The starting design is a 121-residue nanobody that sits against a DNA primase/nucleoside triphosphatase C-terminal domain-containing protein from Micrococcaceae, using all three CDR loops and part of its framework. Every structure and outcome here is computed by a predictive model, and binding has not been measured.

Target sequence, possibly a single domain: MEHEQIESFLNEAVSADPGADEGLSRDELFGLYTSWCFLNQRKPVADSVLWAKLRERQINPDHNTLAMIGPAAADYILASAPAIT

Starting nanobody: EVQLLESGGGLVQPGGSLRLSCAASGFTLSKKQMSWVRQAPGKGPEWVSGIMSSSGPTYYADSVKGRFTISRDNSKNTLYLQMNSLRAEDTAVYYCARPGGSDSGGGSAYRGQGTLVTVSS

Predicted complex (target, then binder):
Amino acid sequence: MEHEQIESFLNEAVSADPGADEGLSRDELFGLYTSWCFLNQRKPVADSVLWAKLRERQINPDHNTLAMIGPAAADYILASAPAIT
Amino acid sequence: EVQLLESGGGLVQPGGSLRLSCAASGFTLSKKQMSWVRQAPGKGPEWVSGIMSSSGPTYYADSVKGRFTISRDNSKNTLYLQMNSLRAEDTAVYYCARPGGSDSGGGSAYRGQGTLVTVSS
């Protein structure tokens, strides 16, 4: 259940962008995951479960080439971005 | 300082076209994933399109696929959204956006003030 939830999150909200100058931080990844959970009416699990799942995929949550996509990215961006005038 | 400035919105009839621009400063656009998101009055945010760094793919929401095209011009550090076959349901404030990354201390994302697109008869 928890592992299937995180797998769905990764498939729907996360992609790879190896040409980028940096990936996503832990805060960005968990924030995105929380947004995905909100949109899918799911309860987020502890962040340690998310990190364990990334490590199973050989992804370092501190040094990666991940990018955010999909409806969760929109929710995260609008909830977390300060206004820029 | 990271800044994003959207432009190109306006009033357009159904079936019409608009091209939105997003001028980026304070970072190299081609090195970042970028996206367009929109928010219609009284509704939650909607992801529209994304483009990965310079050699990466483009992505679209099903609601705009085939009608909208995301692109960028790296020499102008500018992101674009070409919107064709516009419909009333495309009415929204459109924002360009990127993840915060190390530029924001690893927390907040960046977006501009938005540009309003109104599709009405």

Numbering is sequential along each chain rather than by an antibody scheme. The binder's Lys31 and Lys32 in CDR1, with Met52 and Ser53 in CDR2, meet an acidic target loop spanning Asp17 to Glu22. Binder Gln33 and Pro99 lie against target Met68, while CDR3 continues past target Glu28. Framework residues Val37, Pro45 and Tyr95 cover a target helix around Ala74 and Leu78. This design is the first template, meaning the best design so far, from which each round is built and against which it is judged.

Round 1 puts lysine in place of both Ser53 and Gly101, and methionine in place of Tyr110. By the model, the variant is less likely to bind. In CDR3, Lys101 gains a salt bridge to target Asp27 and Met110 reaches target Ile84. However, Lys53 gives up serine's hydrogen bonds to target Asp17 and Ala20, and binder Lys31 loses its hold on target Asp21. Loosening at the acidic loop may outweigh the gains.

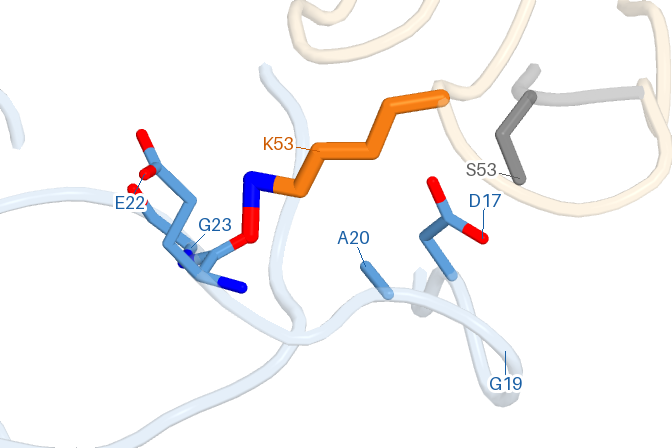
Lysine in place of Ser53 near target Asp17, Ala20 and Glu22, with the old side chain gray, the new one orange and the target blue. Only one of the repeated predictions is pictured each time, with dashes for its possible hydrogen bonds; the text follows the consensus of the predictions, so the two can differ.

Round 2 tries arginine in place of Lys31, methionine in place of Pro99 and tyrosine in place of Ala109. The model rates binding as less likely. Arg31 forms a salt bridge with target Asp21 but loses the backbone hydrogen bond there. Met99 trades target Leu24 for Ile77, and Tyr109 spreads across target Tyr76, Ile77 and Ala81. These plausible contacts do not readily explain the decline.

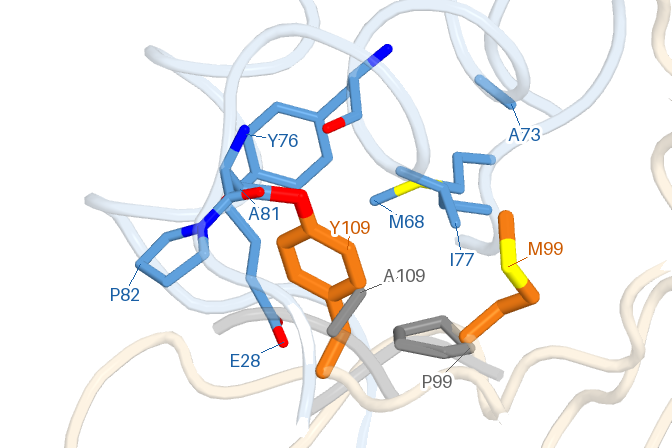
Tyrosine in place of Ala109 and methionine in place of Pro99, with target Met68, Tyr76, Ile77 and Ala81.

With leucine in place of Gln33 and arginine in place of Ser53, round 3 is far less likely to bind, by the model. No reliable placement on the target emerges. Leucine cannot reproduce glutamine's side-chain hydrogen bond to the target Met68 backbone, and arginine may be too long for serine's site beside target Asp17, but their effects cannot be separated.

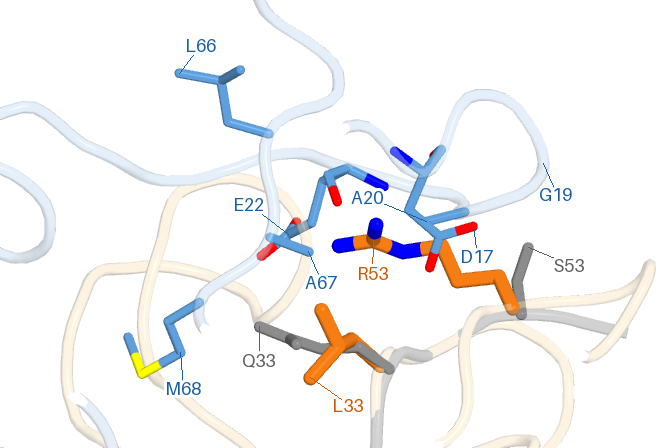
Arginine in place of Ser53 and leucine in place of Gln33, overlaid on the template's pose near target Asp17, Ala20 and Met68.

Round 4 combines isoleucine in place of Gln33, leucine in place of Met52 and arginine in place of Ser102. Predicted binding becomes much less likely, and the binder's position is too uncertain to assign contacts. In the template, Gln33 and Ser102 hydrogen-bond to target Met68 and Glu22 respectively, while Met52 rests on target Asp17 and Ala67. Any of these could be disrupted.

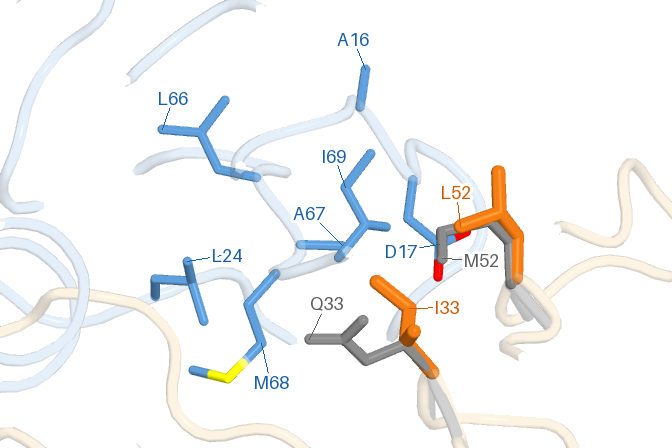
Isoleucine in place of Gln33 and leucine in place of Met52, superimposed on the template's pose beside target Asp17, Ala67 and Met68.

In round 5, serine in place of Met52 and glutamate in place of Ala109 make binding less likely in the model. The short Ser52 only grazes target Asp17 and no longer reaches Ala67. Glu109 shifts from target Ile77 to Tyr76, and binder Lys31 loses its backbone bond to target Asp21. Thinner packing and a negative charge near an already acidic target are possible causes.

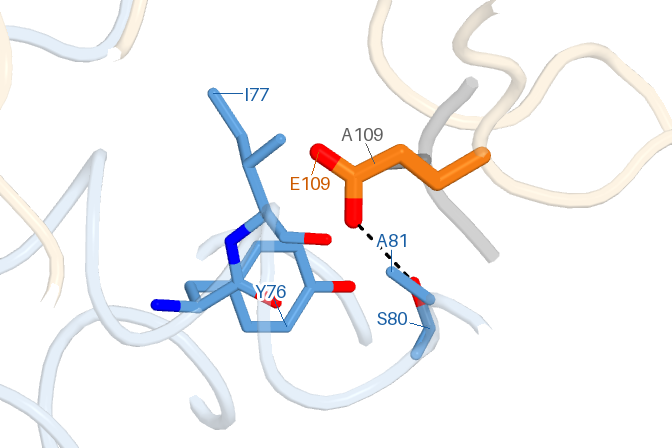
Glutamate in place of Ala109, with target Tyr76, Ile77, Ser80 and Ala81.

Round 6 introduces threonine in place of Ser53, serine in place of Pro99 and arginine in place of Gly100. The model finds it about as likely to bind, and the template stays. Thr53 retains a small hydroxyl-bearing side chain and the hydrogen bonds to target Asp17. Ser99 largely gives up proline's packing on target Leu24 and Met68, while Arg100 simply keeps the backbone bond to target Glu28.

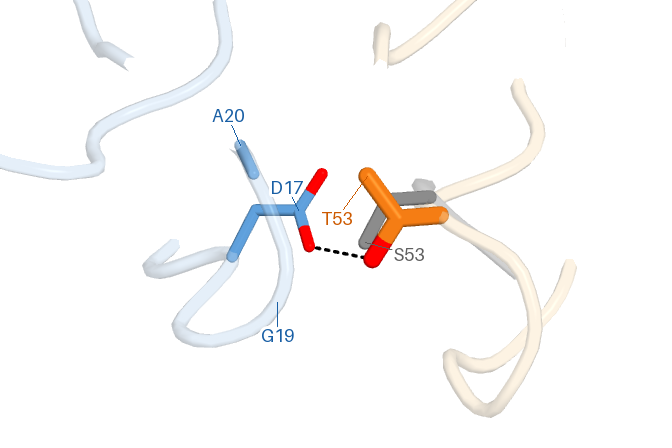
Threonine in place of Ser53, beside target Asp17, Gly19 and Ala20.

Round 7 carries tryptophan in place of Gln33 and lysine in place of both Ser53 and Gly101. It is far less likely to bind, according to the model, which settles on no dependable pose. Both lysines appear in the milder decline of round 1, so the bulky tryptophan near target Ala67 and Met68 is a suspect, although the variants also differ at binder position 110.

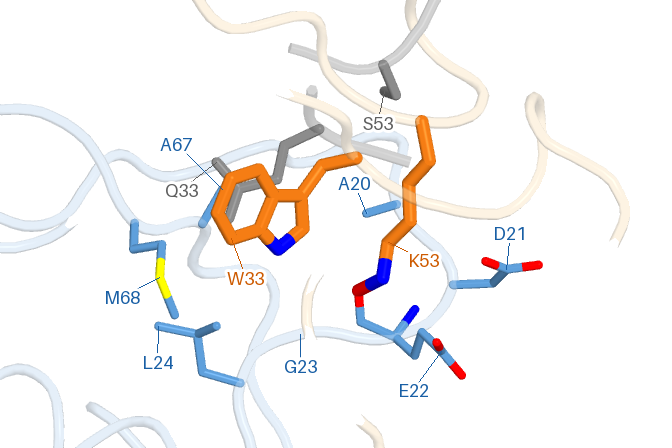
Lysine in place of Ser53 and tryptophan in place of Gln33, with target Ala20, Glu22, Ala67 and Met68.

Serine in place of Lys31, tyrosine in place of Lys32 and isoleucine in place of Met52 make up round 8. The modelled likelihood of binding falls. CDR1 loses its backbone bond and salt bridge to target Asp21, with Tyr32 resting on target Glu22 instead. Ile52 keeps target Asp17 but not Ala67. Removing both lysines probably weakens the charge match with this loop.

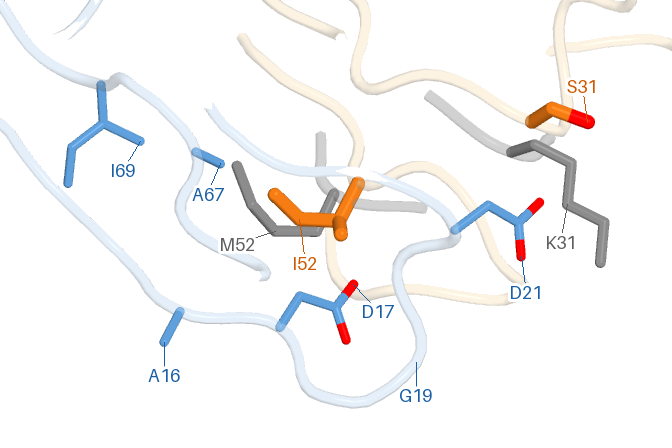
Isoleucine in place of Met52 and serine in place of Lys31, near target Asp17, Asp21 and Ala67.

Round 9 repeats serine in place of Lys31 and tyrosine in place of Lys32, now with arginine in place of Ser108. Again the model judges binding less likely. Ser31 stays hydrogen-bonded to target Asp21 this time, but Tyr32 cannot form the salt bridge, a loss shared with round 8. Arg108 may also contribute, exchanging a hydrogen bond to target Ser80 for contact with Pro82.

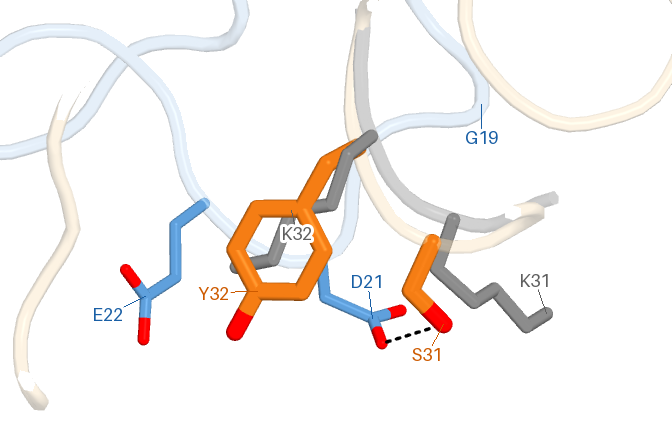
Serine in place of Lys31 and tyrosine in place of Lys32, with target Gly19, Asp21 and Glu22.

Round 10, with phenylalanine in place of Lys31 and lysine in place of Gln33, is predicted to be less likely to bind. Phe31 only brushes target Asp21, without the backbone bond. Lys33 touches target Ala67 but lets go of Met68, and binder Tyr59 parts from target Ser15 and Ile69. New contacts at the target's C-terminal tail apparently do not compensate.

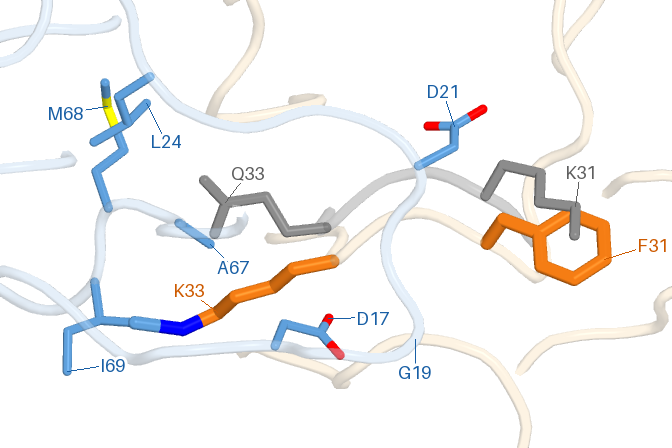
Lysine in place of Gln33 and phenylalanine in place of Lys31, near target Asp21, Ala67 and Met68.

Round 11 puts asparagine in place of both Met52 and Pro99, and arginine in place of Ser54. By the model, this design is more likely to bind, and it becomes the template. Asn52 and Asn99 hydrogen-bond to the backbone of target Ala16 and Met68 respectively, where their predecessors only packed. Arg54 reaches target Gly19, whereas serine had no lasting contact, and framework Arg111 gains bonds to the backbone of target Ile77 and Leu78. Short amides seem suited to the exposed backbone here, though no single change can be credited.

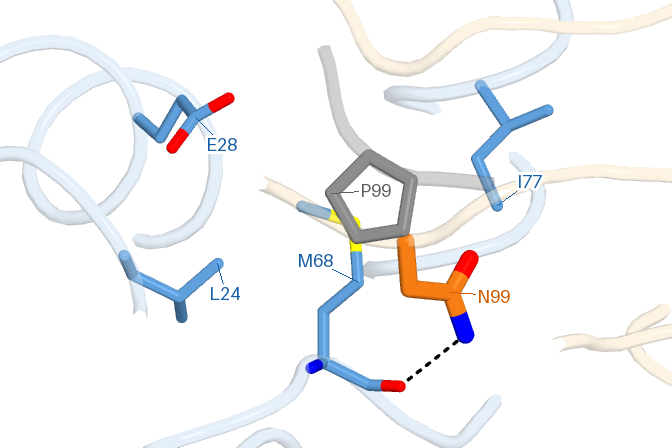
Asparagine in place of Pro99, with target Leu24, Glu28, Met68 and Ile77.

Round 12 tests tyrosine in place of Lys32, lysine in place of Asn52 and glycine in place of Ser108. The model makes binding far less likely than for the new template. Salt bridges to target Asp21 and Glu22 disappear with Lys32. Lys52 bonds to the backbone of target Thr65 and Leu66 instead of Ala16, and neighbouring Ser53 loses bonds to target Asp17 and Gly19. Position 108 makes little contact either way, which points toward CDR1 and CDR2 loosening together.

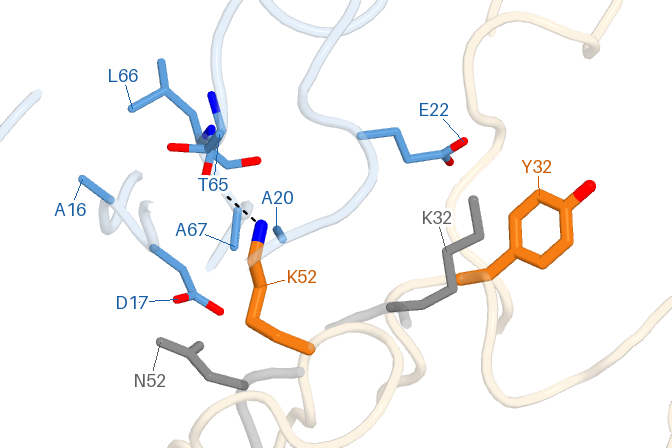
Lysine in place of Asn52 and tyrosine in place of Lys32, near target Asp17, Glu22, Thr65 and Leu66.

In round 13, alanine in place of Lys31, isoleucine in place of Gln33 and arginine in place of Asn52 leave the design much less likely to bind in the model. No trustworthy pose results. The template's residues hydrogen-bond to target Asp21, Ser15 and Ala16 respectively, so several neighbouring polar anchors may be disturbed at once.

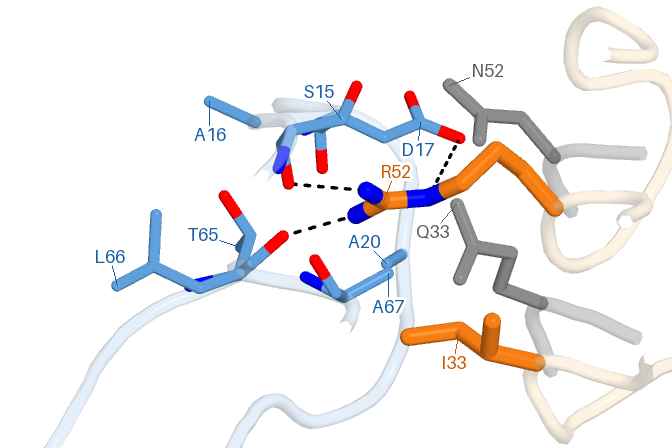
Isoleucine in place of Gln33 and arginine in place of Asn52, laid over the template's pose near target Ser15, Ala16 and Ala67.

Round 14 uses tyrosine in place of Gln33 and threonine in place of Ser102. Binding is more likely, by the model, and both changes enter the template. Tyr33 gives up a hydrogen bond to target Ser15 but lies against Asp17 as well as Ala67, and binder Asn99 adds a bond to the target Leu66 backbone. Thr102 loses the backbone bond to target Glu28. Tyrosine's flat, polar-tipped ring may fit where aliphatic chains and the larger tryptophan do not, although companion changes and templates differ.

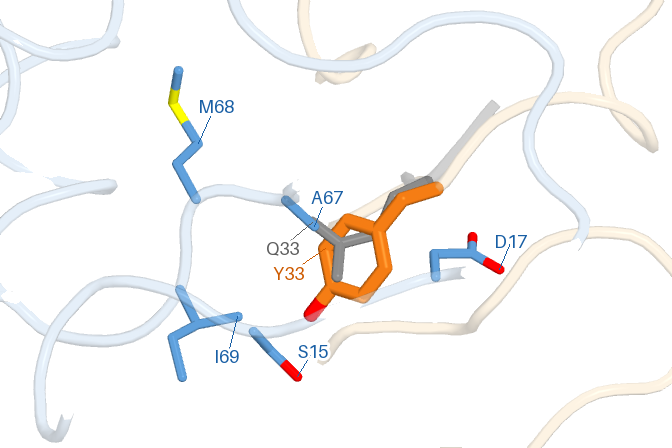
Tyrosine in place of Gln33, with target Ser15, Asp17, Ala67 and Ile69.

Round 15 alters CDR3 with leucine in place of Ala97, lysine in place of Asp103 and proline in place of Gly106. The model considers it less likely to bind. Neither Lys103 nor Pro106 holds a target contact. Leu97 touches target Ile77 as alanine does, but binder Val37 loses its packing there and Arg111 its hydrogen bond, suggesting that the larger side chain crowds its neighbours.

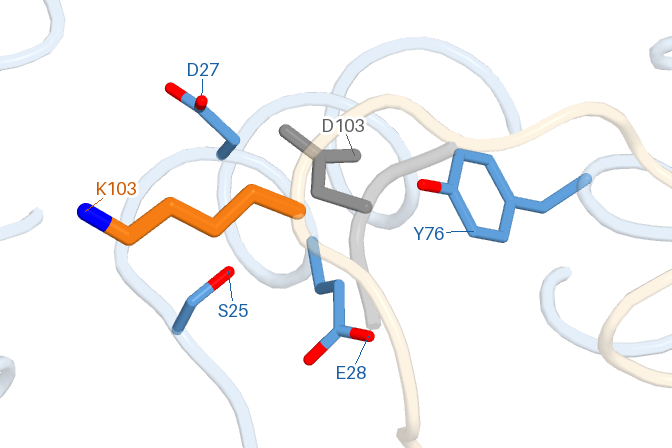
Lysine in place of Asp103, with target Ser25, Asp27, Glu28 and Tyr76.

Methionine in place of Asn99, histidine in place of Gly100 and tyrosine in place of Asp103 follow in round 16. The computed chance of binding drops, and the pose shifts. Met99 keeps a backbone link to target Met68 but lacks asparagine's side-chain hydrogen bonds. His100 makes new contacts around target Glu22 and Ala67, while Tyr103 hardly engages. Binder Val37 and Arg111 again lose interactions with target Ile77, so local gains may come at the expense of the overall fit.

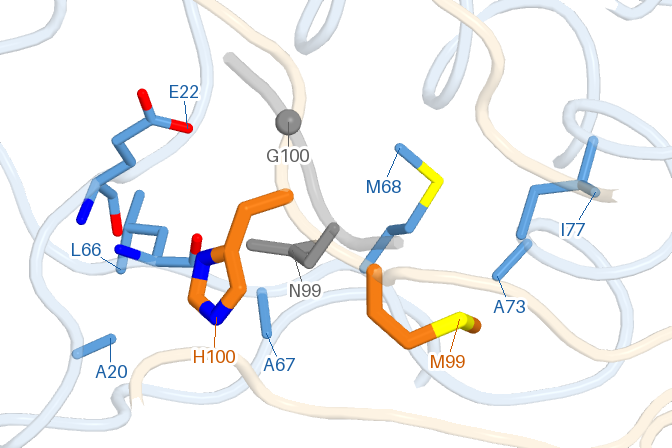
Methionine in place of Asn99 and histidine in place of Gly100, near target Glu22, Leu66, Met68 and Ile77.

Round 17 brings lysine in place of Gly101, serine in place of Asp103 and methionine in place of Tyr110. The result is more likely to bind, by the model, and all three changes are kept. Where Tyr110 had no stable contact, flexible Met110 settles against target Met68 and Tyr76, and adjacent Arg111 extends its hold to target Ser80, Pro82 and Ala83. Lys101 only skims the target and Ser103 stays clear, though their net gain in positive charge may suit the acidic surface. Lys101 and Met110 also appear in round 1, so that decline may reflect Lys53 or the different template.

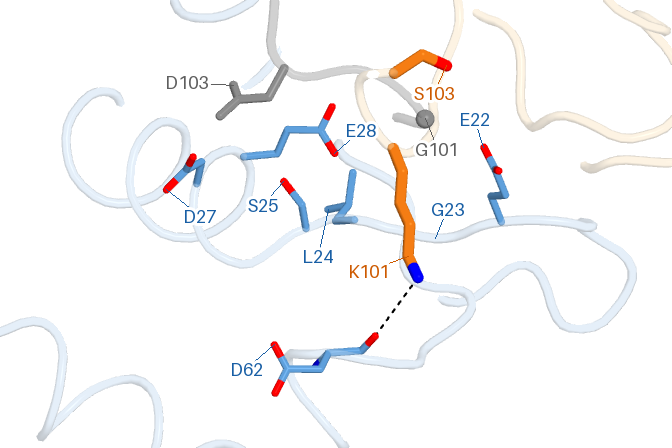
Lysine in place of Gly101 and serine in place of Asp103, with target Glu22, Gly23, Ser25 and Glu28.

The best design overall is that of round 17, which also carries the changes of rounds 11 and 14. By the model, it is far more likely to bind than the starting design, and its interface is predicted with confidence.

Final nanobody: EVQLLESGGGLVQPGGSLRLSCAASGFTLSKKYMSWVRQAPGKGPEWVSGINSRSGPTYYADSVKGRFTISRDNSKNTLYLQMNSLRAEDTAVYYCARNGKTSSGGGSAMRGQGTLVTVSS

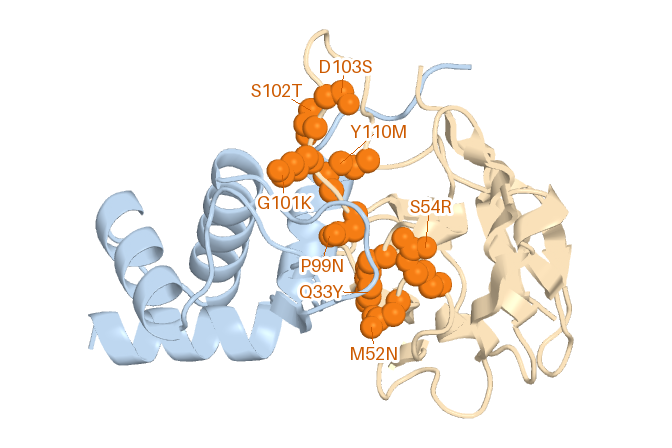
The final complex, with the target pale blue, the binder pale orange and side chains that differ from the start as orange spheres.

The predictions favor a binder that holds the target's acidic loop, the backbone around Met68 and the hydrophobic helix face together. At the loop, they favor binder Lys31 and Lys32 beside target Asp21, with Lys32 supplying salt bridges, and a small hydroxyl residue at binder position 53 for target Asp17, flanked by Asn52 and Arg54. In the centre, the preferred binder residues are an aromatic Tyr33 over target Ala67, an amide at 99 for the backbone of target Leu66 and Met68, and a flexible, nonpolar Met110 against target Met68 and Tyr76. Binder Val37, Pro45, Tyr95 and a small Ala97 cover the helix, while Arg111 bonds along the target backbone toward the tail.

The predictions disfavor variants with long basic residues at binder positions 52 or 53, tyrosine at 32, methionine at 99, or leucine, isoleucine, lysine or tryptophan at 33. Because every round combines changes, these preferences remain inferences. Across the rounds, extra contacts or positive charge seldom help when existing bonds to the acidic loop or helix are lost in exchange.